# Mutating a minibinder against acylneuraminate cytidylyltransferase

The target was a bacterial acylneuraminate cytidylyltransferase.

Target sequence: MDMTHKKCGVLGLIPARGGSKRLPRKNLLTLVGQPLISYTIQAGLQANCIDELMVSTDDHEIAQVALAWGARVPFMRPCELARDDTSTFEVVRHALDYYKEVEGKLFEYVALLQPTSPLRSGEDIDNAMVFLRKKNADSVISVSELDHSPLWCNTLPDDLSMRTFLREDVKYKRSQELETYYRLNGAIYLCRTVQLLKEQTFFLKDHVYAHVMAREKSIDIDTSLELKLCEILLAEQLSGDNAFEKHQ

Starting binder: MEEAKRQLKRVLQRYRNLLERVPDAERQGRKVESLYEGVDYAPSKNVLRNLVNTLQARQPRIRELVEAAGSEELEREFEELREKTREYKEAN

Backbone model:
Amino acid sequence: MDMTHKKCGVLGLIPARGGSKRLPRKNLLTLVGQPLISYTIQAGLQANCIDELMVSTDDHEIAQVALAWGARVPFMRPCELARDDTSTFEVVRHALDYYKEVEGKLFEYVALLQPTSPLRSGEDIDNAMVFLRKKNADSVISVSELDHSPLWCNTLPDDLSMRTFLREDVKYKRSQELETYYRLNGAIYLCRTVQLLKEQTFFLKDHVYAHVMAREKSIDIDTSLELKLCEILLAEQLSGDNAFEKHQ
Amino acid sequence: MEEAKRQLKRVLQRYRNLLERVPDAERQGRKVESLYEGVDYAPSKNVLRNLVNTLQARQPRIRELVEAAGSEELEREFEELREKTREYKEAN
């Protein structure tokens, strides 16, 4: 270990570029009185396992919001790393390079926290780290149980025929006879930095495990539908919190 | 607004000073530092209140670290800061 570098534990990284096609200015949209990104910032600041929380953004308005909500924005993301085809790994590597070269900081783990998962909490992040250590893992990635088997899914032909929609071995099964499937929920990607840099992905070949999250915490904001659903769920949580604080 | 920011920065600075004296509190110190820096960017008292809420959410963890240090002086100082935090929130 270089004596001029400070060893740090976990870097919480929130990737938030200004460009979003399906939901313009998505990270700044108001969700129950706060910008969308603020929920992920709050979760990262509340998580006990995170040593430093930063937002990587190319957008000055997103940067100011992130700073106001208590995250760091140590740099503006270069525009060449904010294109639609920019990989998640490139964004993470750029941040790690900055901390090493400019601040002299080395992080043992990276926790990638997407702002489109506003219902993922600091406790969810801490539980993922606890699970990582319990499994002696190098990576933990959050998933959610599917409500519908992928075996009940298919593409459709132009004529919308259902003739080949189900496999013959699936056609007559009841739903409880189908295996439980899980999907990536986008909420937490946690990885040991050395392995992340070596394999250039959070999906390591070995020592990678799933952290299962509840469906109601796993909503990924992509359209106004998910936004409305999150508004309902958050309003219930915030009303309960306010009622509890006023309880005598 | 400017007074509310100044008052919050004073509270946060006292937390930073306390945490420098608490063993194994470097993580909490960095988090409080980022809250401190966020004060100048807050566009409203509502955002300042959210910074205070975030600080208060850290208090149980900070208490654990202070108690583990075994110093009655640090415990007394932390409890004074908890009270100052509450007073700030009620006044603003």
């Amino acid at each position: 270990m270089d004596m001029t570098h400070k060893k740090c534990g976990v870097l919480g990284l929130i990737p938030a570029r200004g460009g979003s096609k399906r939901l313009p200015r998505k990270n700044l949209l108001t969700l129950v009185g706060q910008p969308l990104i603020s929920y992920t910032i709050q979760a990262g600041l509340q998580a006990n396992c995170i040593d430093e929380l930063m937002v990587s953004t190319d957008d000055h308005e997103i940067a100011q919001v992130a700073l106001a909500w208590g995250a760091r924005v140590p740099f503006m993301r270069p525009c060449e790393l904010a294109r639609d085809d920019t990989s998640t790994f490139e964004v993470v590597r750029h941040a790690l390079d900055y901390y090493k070269e400019v601040e002299g900081k080395l992080f043992e783990y990276v926790a990638l926290l997407q702002p489109t998962s506003p219902l993922r909490s600091g406790e969810d992040i801490d539980n993922a780290m606890v699970f990582l250590r319990k499994k002696n893992a190098d990576s933990v990635i959050s998933v959610s149980e599917l409500d519908h088997s992928p075996l009940w899914c298919n593409t459709l032909p132009d004529d919308l025929s259902m003739r080949t929609f189900l496999r013959e071995d699936v056609k007559y099964k009841r739903s409880q006879e189908l295996e439980t499937y899980y999907r990536l929920n986008g909420a937490i990607y946690l990885c040991r930095t050395v392995q992340l840099l070596k394999e250039q992905t959070f999906f390591l070949k070995d020592h990678v495990y799933a952290h299962v999250m509840a469906r109601e915490k796993s909503i990924d904001i992509d359209t106004s539908l998910e936004l409305k659903l999150c508004e309902i769920l958050l309003a219930e949580q915030l009303s309960g919190d306010n009622a509890f604080e006023k309880h005598q | 607004m400017e007074e509310a920011k100044r008052q919050l920065k004073r509270v946060l600075q006292r937390y930073r000073n306390l945490l420098e004296r608490v063993p194994d509190a470097e993580r909490q110190g960095r988090k409080v530092e980022s809250l401190y820096e966020g004060v100048d960017y807050a566009p409203s008292k509502n955002v300042l209140r959210n910074l205070v809420n975030t600080l208060q959410a850290r208090q149980p963890r900070i208490r654990e670290l202070v108690e583990a240090a075994g110093s009655e002086e640090l415990e007394r100082e932390f409890e004074e800061l908890r009270e100052k935090t509450r007073e700030y929130k009620e006044a603003n």

Every structure and every effect on binding below was a computational prediction, not a measurement.

## Step 1: p.Ala42Phe

The p.Ala42Phe variant was predicted to bind far less tightly than the starting design. Ala42, in a binder loop, had only grazed target Ala68, and with phenylalanine the binder could not be placed reliably. The ring may have been too bulky for this spot.

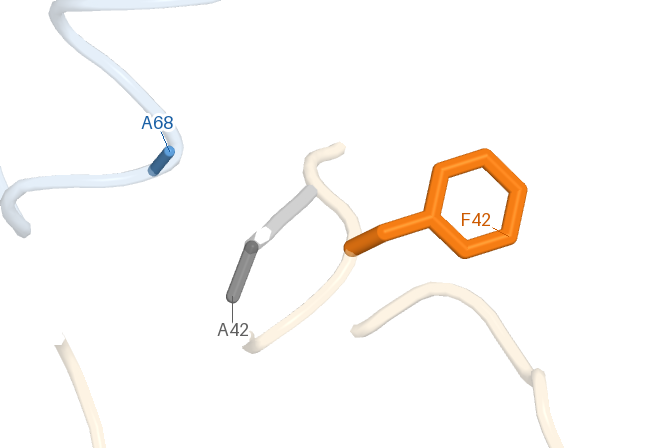
p.Ala42Phe laid onto the earlier pose near target Ala68, with the old side chain gray, the new one orange and target residues blue. Here and below, any dashes link polar atoms that lie close in one sampled model; a bond that most other predictions lack is treated as absent in the text.

## Step 2: p.Leu51Tyr

With p.Leu51Tyr, binding was expected to be poorer. Leu51, in binder helix 3, had rested against target Trp69, whereas tyrosine met target Leu45 and Gly70 in an altered pose. A compact aliphatic side chain apparently suited the tryptophan better.

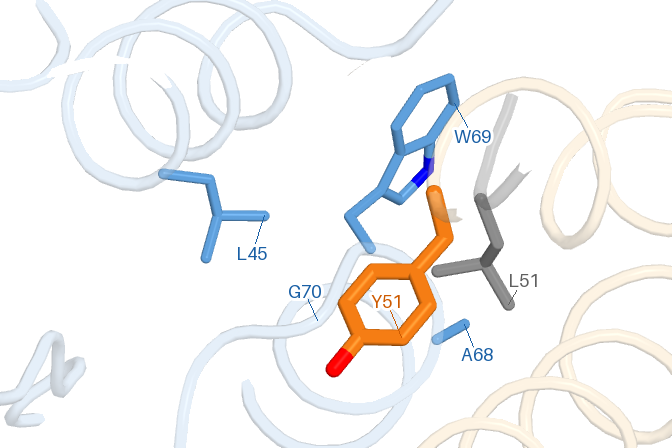
p.Leu51Tyr with target Leu45, Ala68, Trp69 and Gly70.

## Step 3: p.Tyr41Ala

The p.Tyr41Ala variant performed worse in the prediction than the starting design. Tyr41, in binder helix 2, had covered target Leu67 and Ala68, but alanine reached only Ala68. New contacts elsewhere, including binder Ala57 against target Gln46, seemingly could not make up for the lost nonpolar cover.

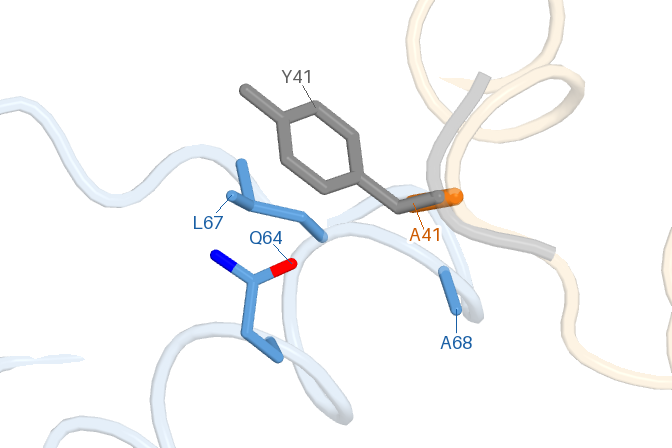
p.Tyr41Ala with target Gln64, Leu67 and Ala68.

## Step 4: p.Val32Ala

According to the structural model, p.Val32Ala increased binding, and it was carried forward. Neither residue at this helix 2 position made lasting contact with the target. Binder Ala57 came to lie against target Gln46, but it had also done so in the poorer step 3 variant, so the contacts left the gain unexplained.

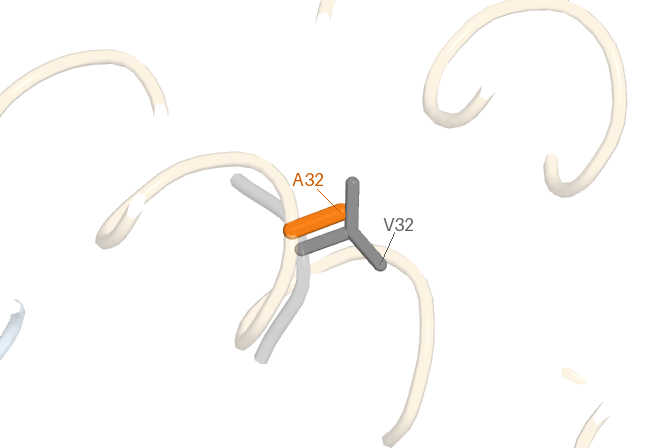
p.Val32Ala, with no target residue close enough to be drawn.

## Step 5: p.Tyr41Gln

The computed effect of p.Tyr41Gln was strongly detrimental, and it was dropped. Glutamine still reached target Leu67 and Ala68, but binder Ser34 lost its hydrogen bond to the backbone of target Gly70. A flexible polar amide was probably a poor substitute for an aromatic ring on this nonpolar patch.

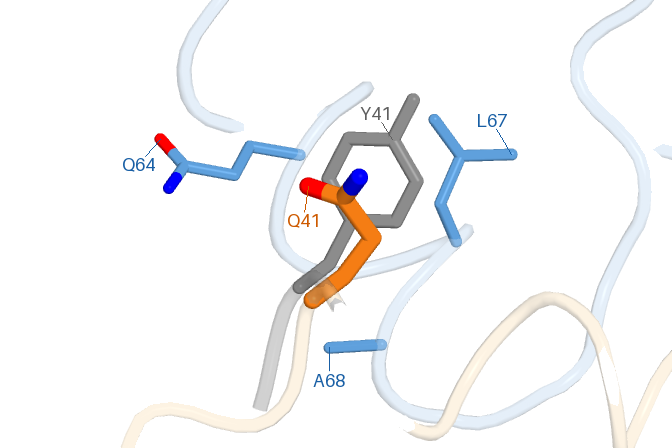
p.Tyr41Gln with target Gln64, Leu67 and Ala68.

## Step 6: p.Lys31Met and p.Thr54Phe

Grafting p.Lys31Met and p.Thr54Phe onto the best design so far greatly loosened its predicted grip and left its placement uncertain. Binder Lys31, in helix 2, had hydrogen-bonded to the backbone of target Leu45, Ala47 and Ile50, which a methionine side chain cannot do. Binder Thr54, in helix 3, had leaned on target Leu45, where phenylalanine may have been crowded. Either mutation could have been responsible.

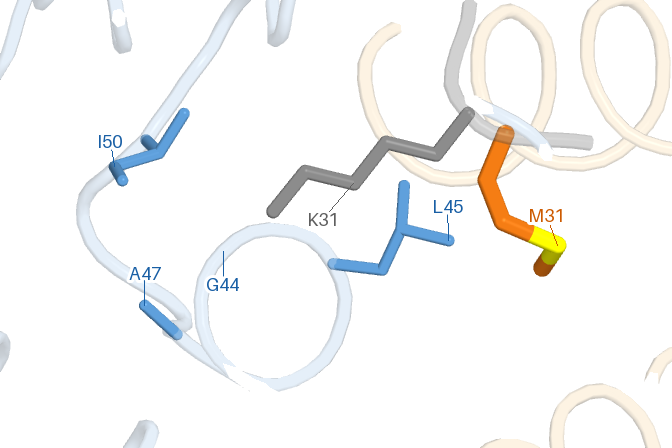
p.Lys31Met with target Gly44, Leu45, Ala47 and Ile50.

## Step 7: p.Leu35Phe

The modelled p.Leu35Phe complex was held much less tightly than that of the best design so far. Leu35, in binder helix 2, had lightly brushed target Leu45 and Gly70, and phenylalanine yielded no dependable binding arrangement. Light contact evidently need not mean room for a rigid ring.

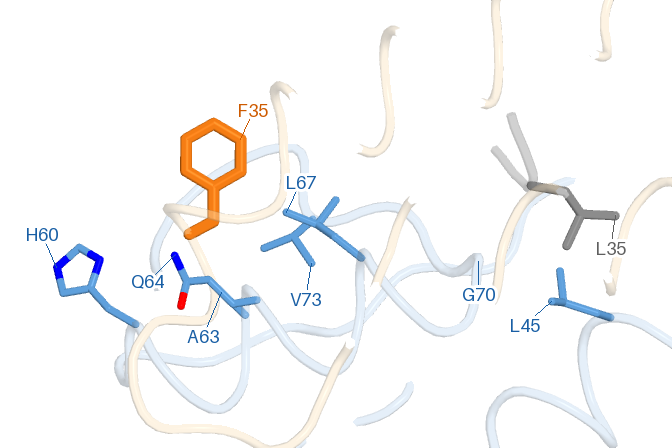
p.Leu35Phe laid onto the earlier pose among target Leu45, His60, Ala63, Gln64, Leu67, Gly70 and Val73.

## Step 8: p.Gly38Ile

With p.Gly38Ile, binding was predicted to be far poorer. Binder Gly38 had sat just within reach of target Leu67 and Ala68, and the isoleucine variant could not be docked with confidence. Having no side chain probably let helix 2 approach closely here.

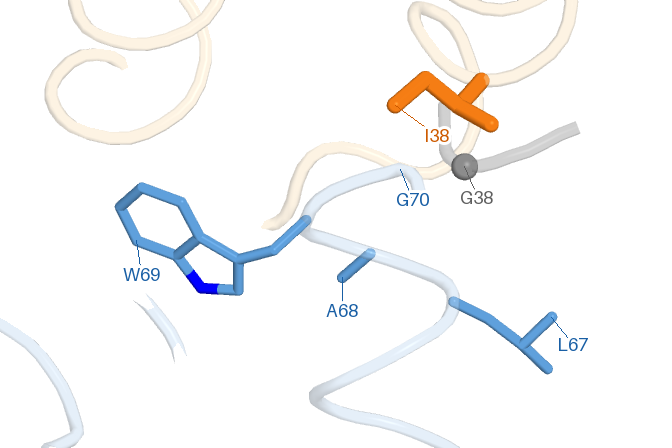
p.Gly38Ile with target Leu67, Ala68, Trp69 and Gly70.

## Step 9: p.Ala57Thr

Against the target, the p.Ala57Thr variant was computed to outperform the best design so far, and it took over that role. Both residues at this helix 3 position lay against target Gln46. Threonine, a little larger and partly polar, may have fitted the glutamine more snugly, although no new hydrogen bond appeared.

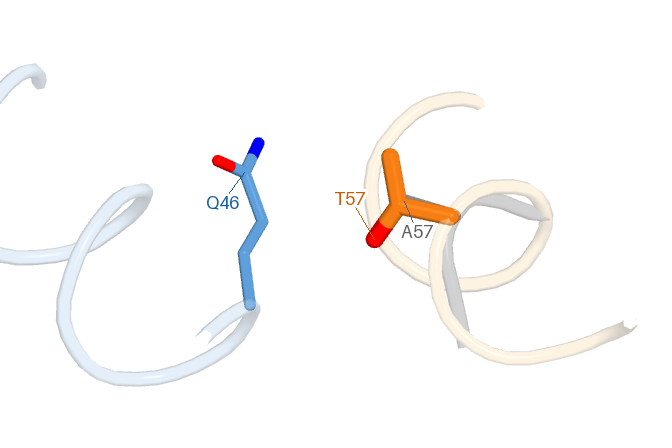
p.Ala57Thr with target Gln46.

## Step 10: p.Arg27Tyr and p.Ala42Pro

In the model, p.Arg27Tyr with p.Ala42Pro sharply decreased binding, leaving no trustworthy placement. Binder Arg27, in helix 2, had formed a salt bridge with target Asp51, hydrogen-bonded to the Asn48 backbone and touched Cys49 and Ile50. Tyrosine removed the charge, while proline may have distorted the binder loop beside target Ala68. Their effects could not be separated.

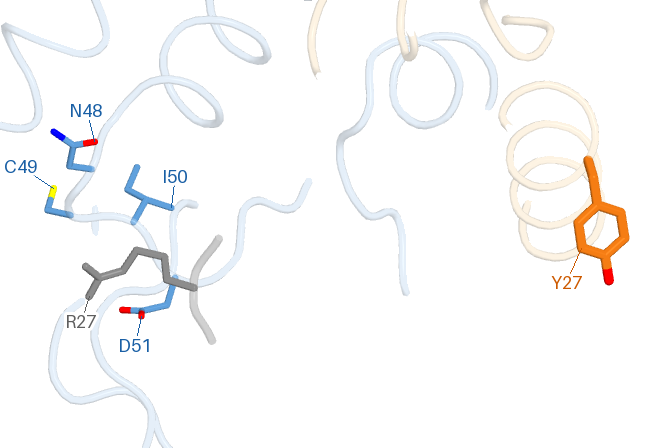
p.Arg27Tyr laid onto the earlier pose near target Asn48, Cys49, Ile50 and Asp51.

## Step 11: p.Tyr41Met and p.Asn50His

The predicted effect of p.Tyr41Met with p.Asn50His was detrimental. Methionine retained the tyrosine's contacts with target Gln64, Leu67 and Ala68. Histidine, in helix 3, kept the asparagine's hydrogen bond to target Gln42 and contact with Trp69, and added a bond to the Trp69 backbone. However, binder Arg27 lost touch with target Cys49 and Ile50, and binder Arg30 lost its bond to the target Asp51 backbone. The local gain may have come at a cost farther along the interface.

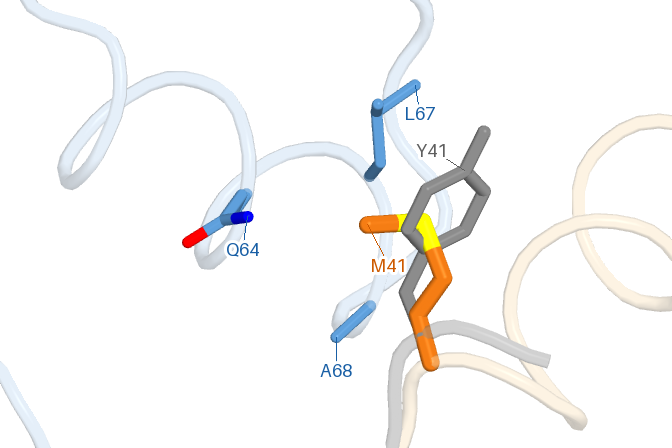
p.Tyr41Met with target Gln64, Leu67 and Ala68.

## Step 12: p.Arg27Pro and p.Arg86Lys

Adding p.Arg27Pro and p.Arg86Lys greatly improved the predicted grip, and both were carried forward. Proline gave up the arginine's salt bridge and hydrogen bond and simply nestled against target Asp51. Binder Arg30 switched its salt bridge from target Asp51 to Glu52, also nearing the positive Lys105. Position 86, in binder helix 4, had no persistent target contact either way. Proline may have settled helix 2 into a better position, but neither mutation was tested alone.

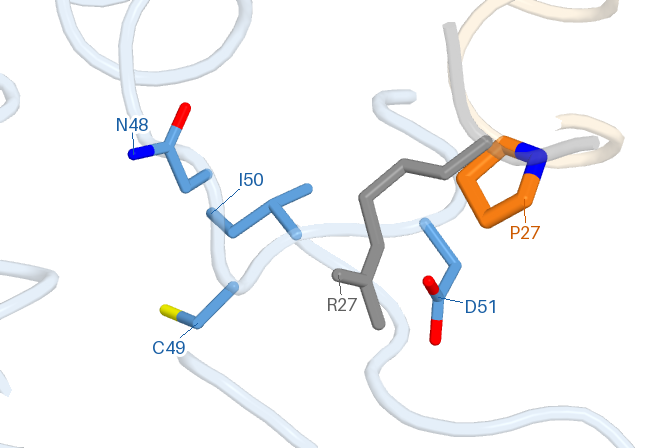
p.Arg27Pro with target Asn48, Cys49, Ile50 and Asp51.

## Step 13: p.Glu26Arg

The p.Glu26Arg variant was predicted to bind about as tightly as the best design so far, and was not kept. Glu26, in binder helix 2, had formed a salt bridge with target Lys6, whereas arginine lay against that lysine despite their like charges. The bridge apparently contributed little.

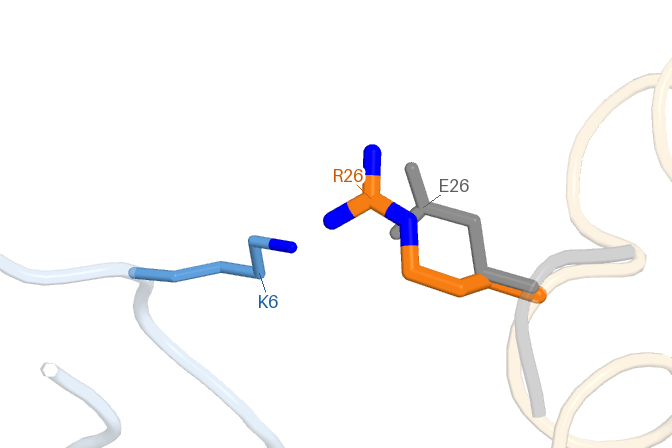
p.Glu26Arg with target Lys6.

## Step 14: p.Asn50Gln and p.Arg58Lys

With p.Asn50Gln and p.Arg58Lys, binding was expected to be comparable, and neither was kept. Glutamine preserved the hydrogen bond to target Gln42 and the contact with Trp69. Lysine, in helix 3, bonded to target Asn48 and the Gln46 backbone as arginine had. Similar hydrogen-bonding groups seemed able to do the same jobs.

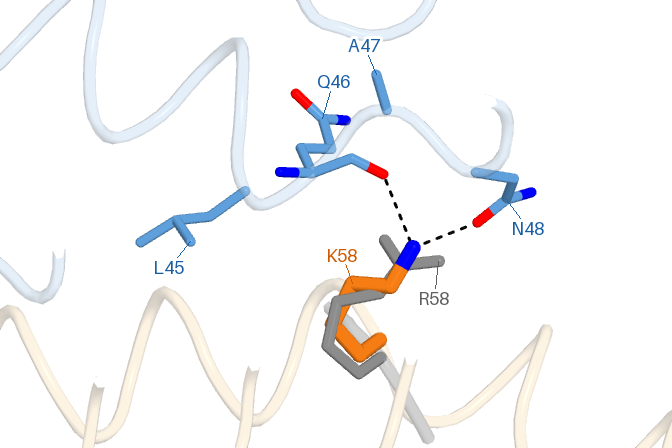
p.Arg58Lys with target Leu45, Gln46, Ala47 and Asn48.

## Step 15: p.Ser34His and p.Tyr41Ser

The variant carrying p.Ser34His and p.Tyr41Ser performed far worse in the model than the best design so far. Histidine, in helix 2, touched target Arg72 instead of bonding to the Gly70 backbone as Ser34 had. Serine at binder position 41 reached target Ala68 but not Leu67. Both losses may have mattered, and the second echoed step 3.

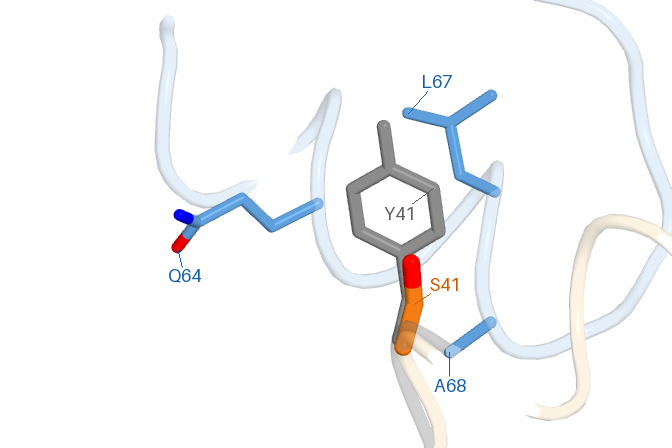
p.Tyr41Ser with target Gln64, Leu67 and Ala68.

## Step 16: p.Arg30Ser and p.Asn50Tyr

According to the prediction, p.Arg30Ser with p.Asn50Tyr decreased binding, and the pair was dropped. Serine, in helix 2, only skimmed target Asp51 and Glu52, losing the arginine's backbone hydrogen bond and salt bridge, though also its nearness to the like-charged Lys6 and Lys105. Tyrosine lay against target Gln42 and Trp69, trading the Gln42 hydrogen bond for one to the Trp69 backbone. Losing the arginine's bonds was a plausible but unisolated cause.

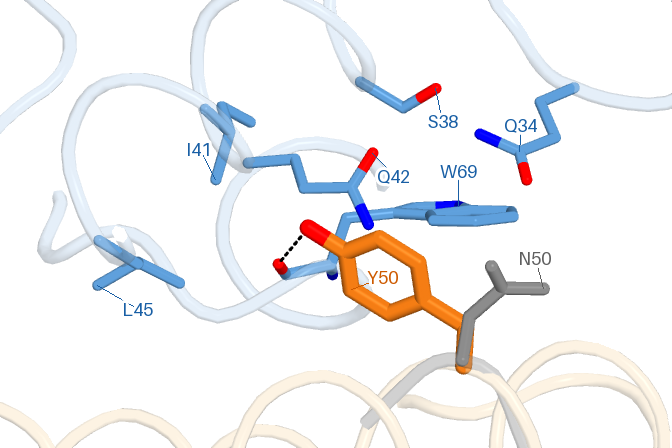
p.Asn50Tyr with target Gln34, Ser38, Ile41, Gln42, Leu45 and Trp69.

## What the target wants from a binder

The best design overall came from step 12 and carried p.Arg27Pro, p.Val32Ala, p.Ala57Thr and p.Arg86Lys. It had a confidently modelled interface and was predicted to bind far better than the start.

Final binder: MEEAKRQLKRVLQRYRNLLERVPDAEPQGRKAESLYEGVDYAPSKNVLRNLVNTLQTRQPRIRELVEAAGSEELEREFEELREKTKEYKEAN

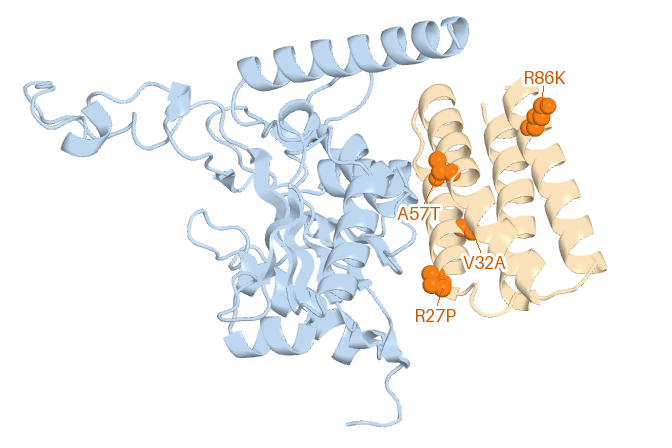
The final complex, with the target pale blue, the binder pale orange and side chains that differ from the start as orange spheres.

The predictions favored nonpolar cover of target Leu67, Ala68 and Trp69, supplied by the ring of binder Tyr41 and by aliphatic Val47 and Leu51. Small threonines at binder positions 54 and 57 met target Leu45 and Gln46.

Around this patch, the favored designs hydrogen-bonded to the target backbone through binder Arg30, Lys31, Ser34 and Arg58, with Arg30 also pairing with target Glu52 and binder Asn50 bonding to target Gln42. Glutamine at binder position 50 and lysine at 58 were tolerated together, and the charge at 26 mattered little. Alanine was preferred at 32, as was proline at 27 when accompanied by lysine at 86.

The predictions argued against added bulk at binder positions 35, 38, 42 and 51, and against small or flexible polar replacements for Tyr41. Variants that gave up the bonds of Arg30, Lys31 or Ser34 through mutation also fared worse, though each carried a second change.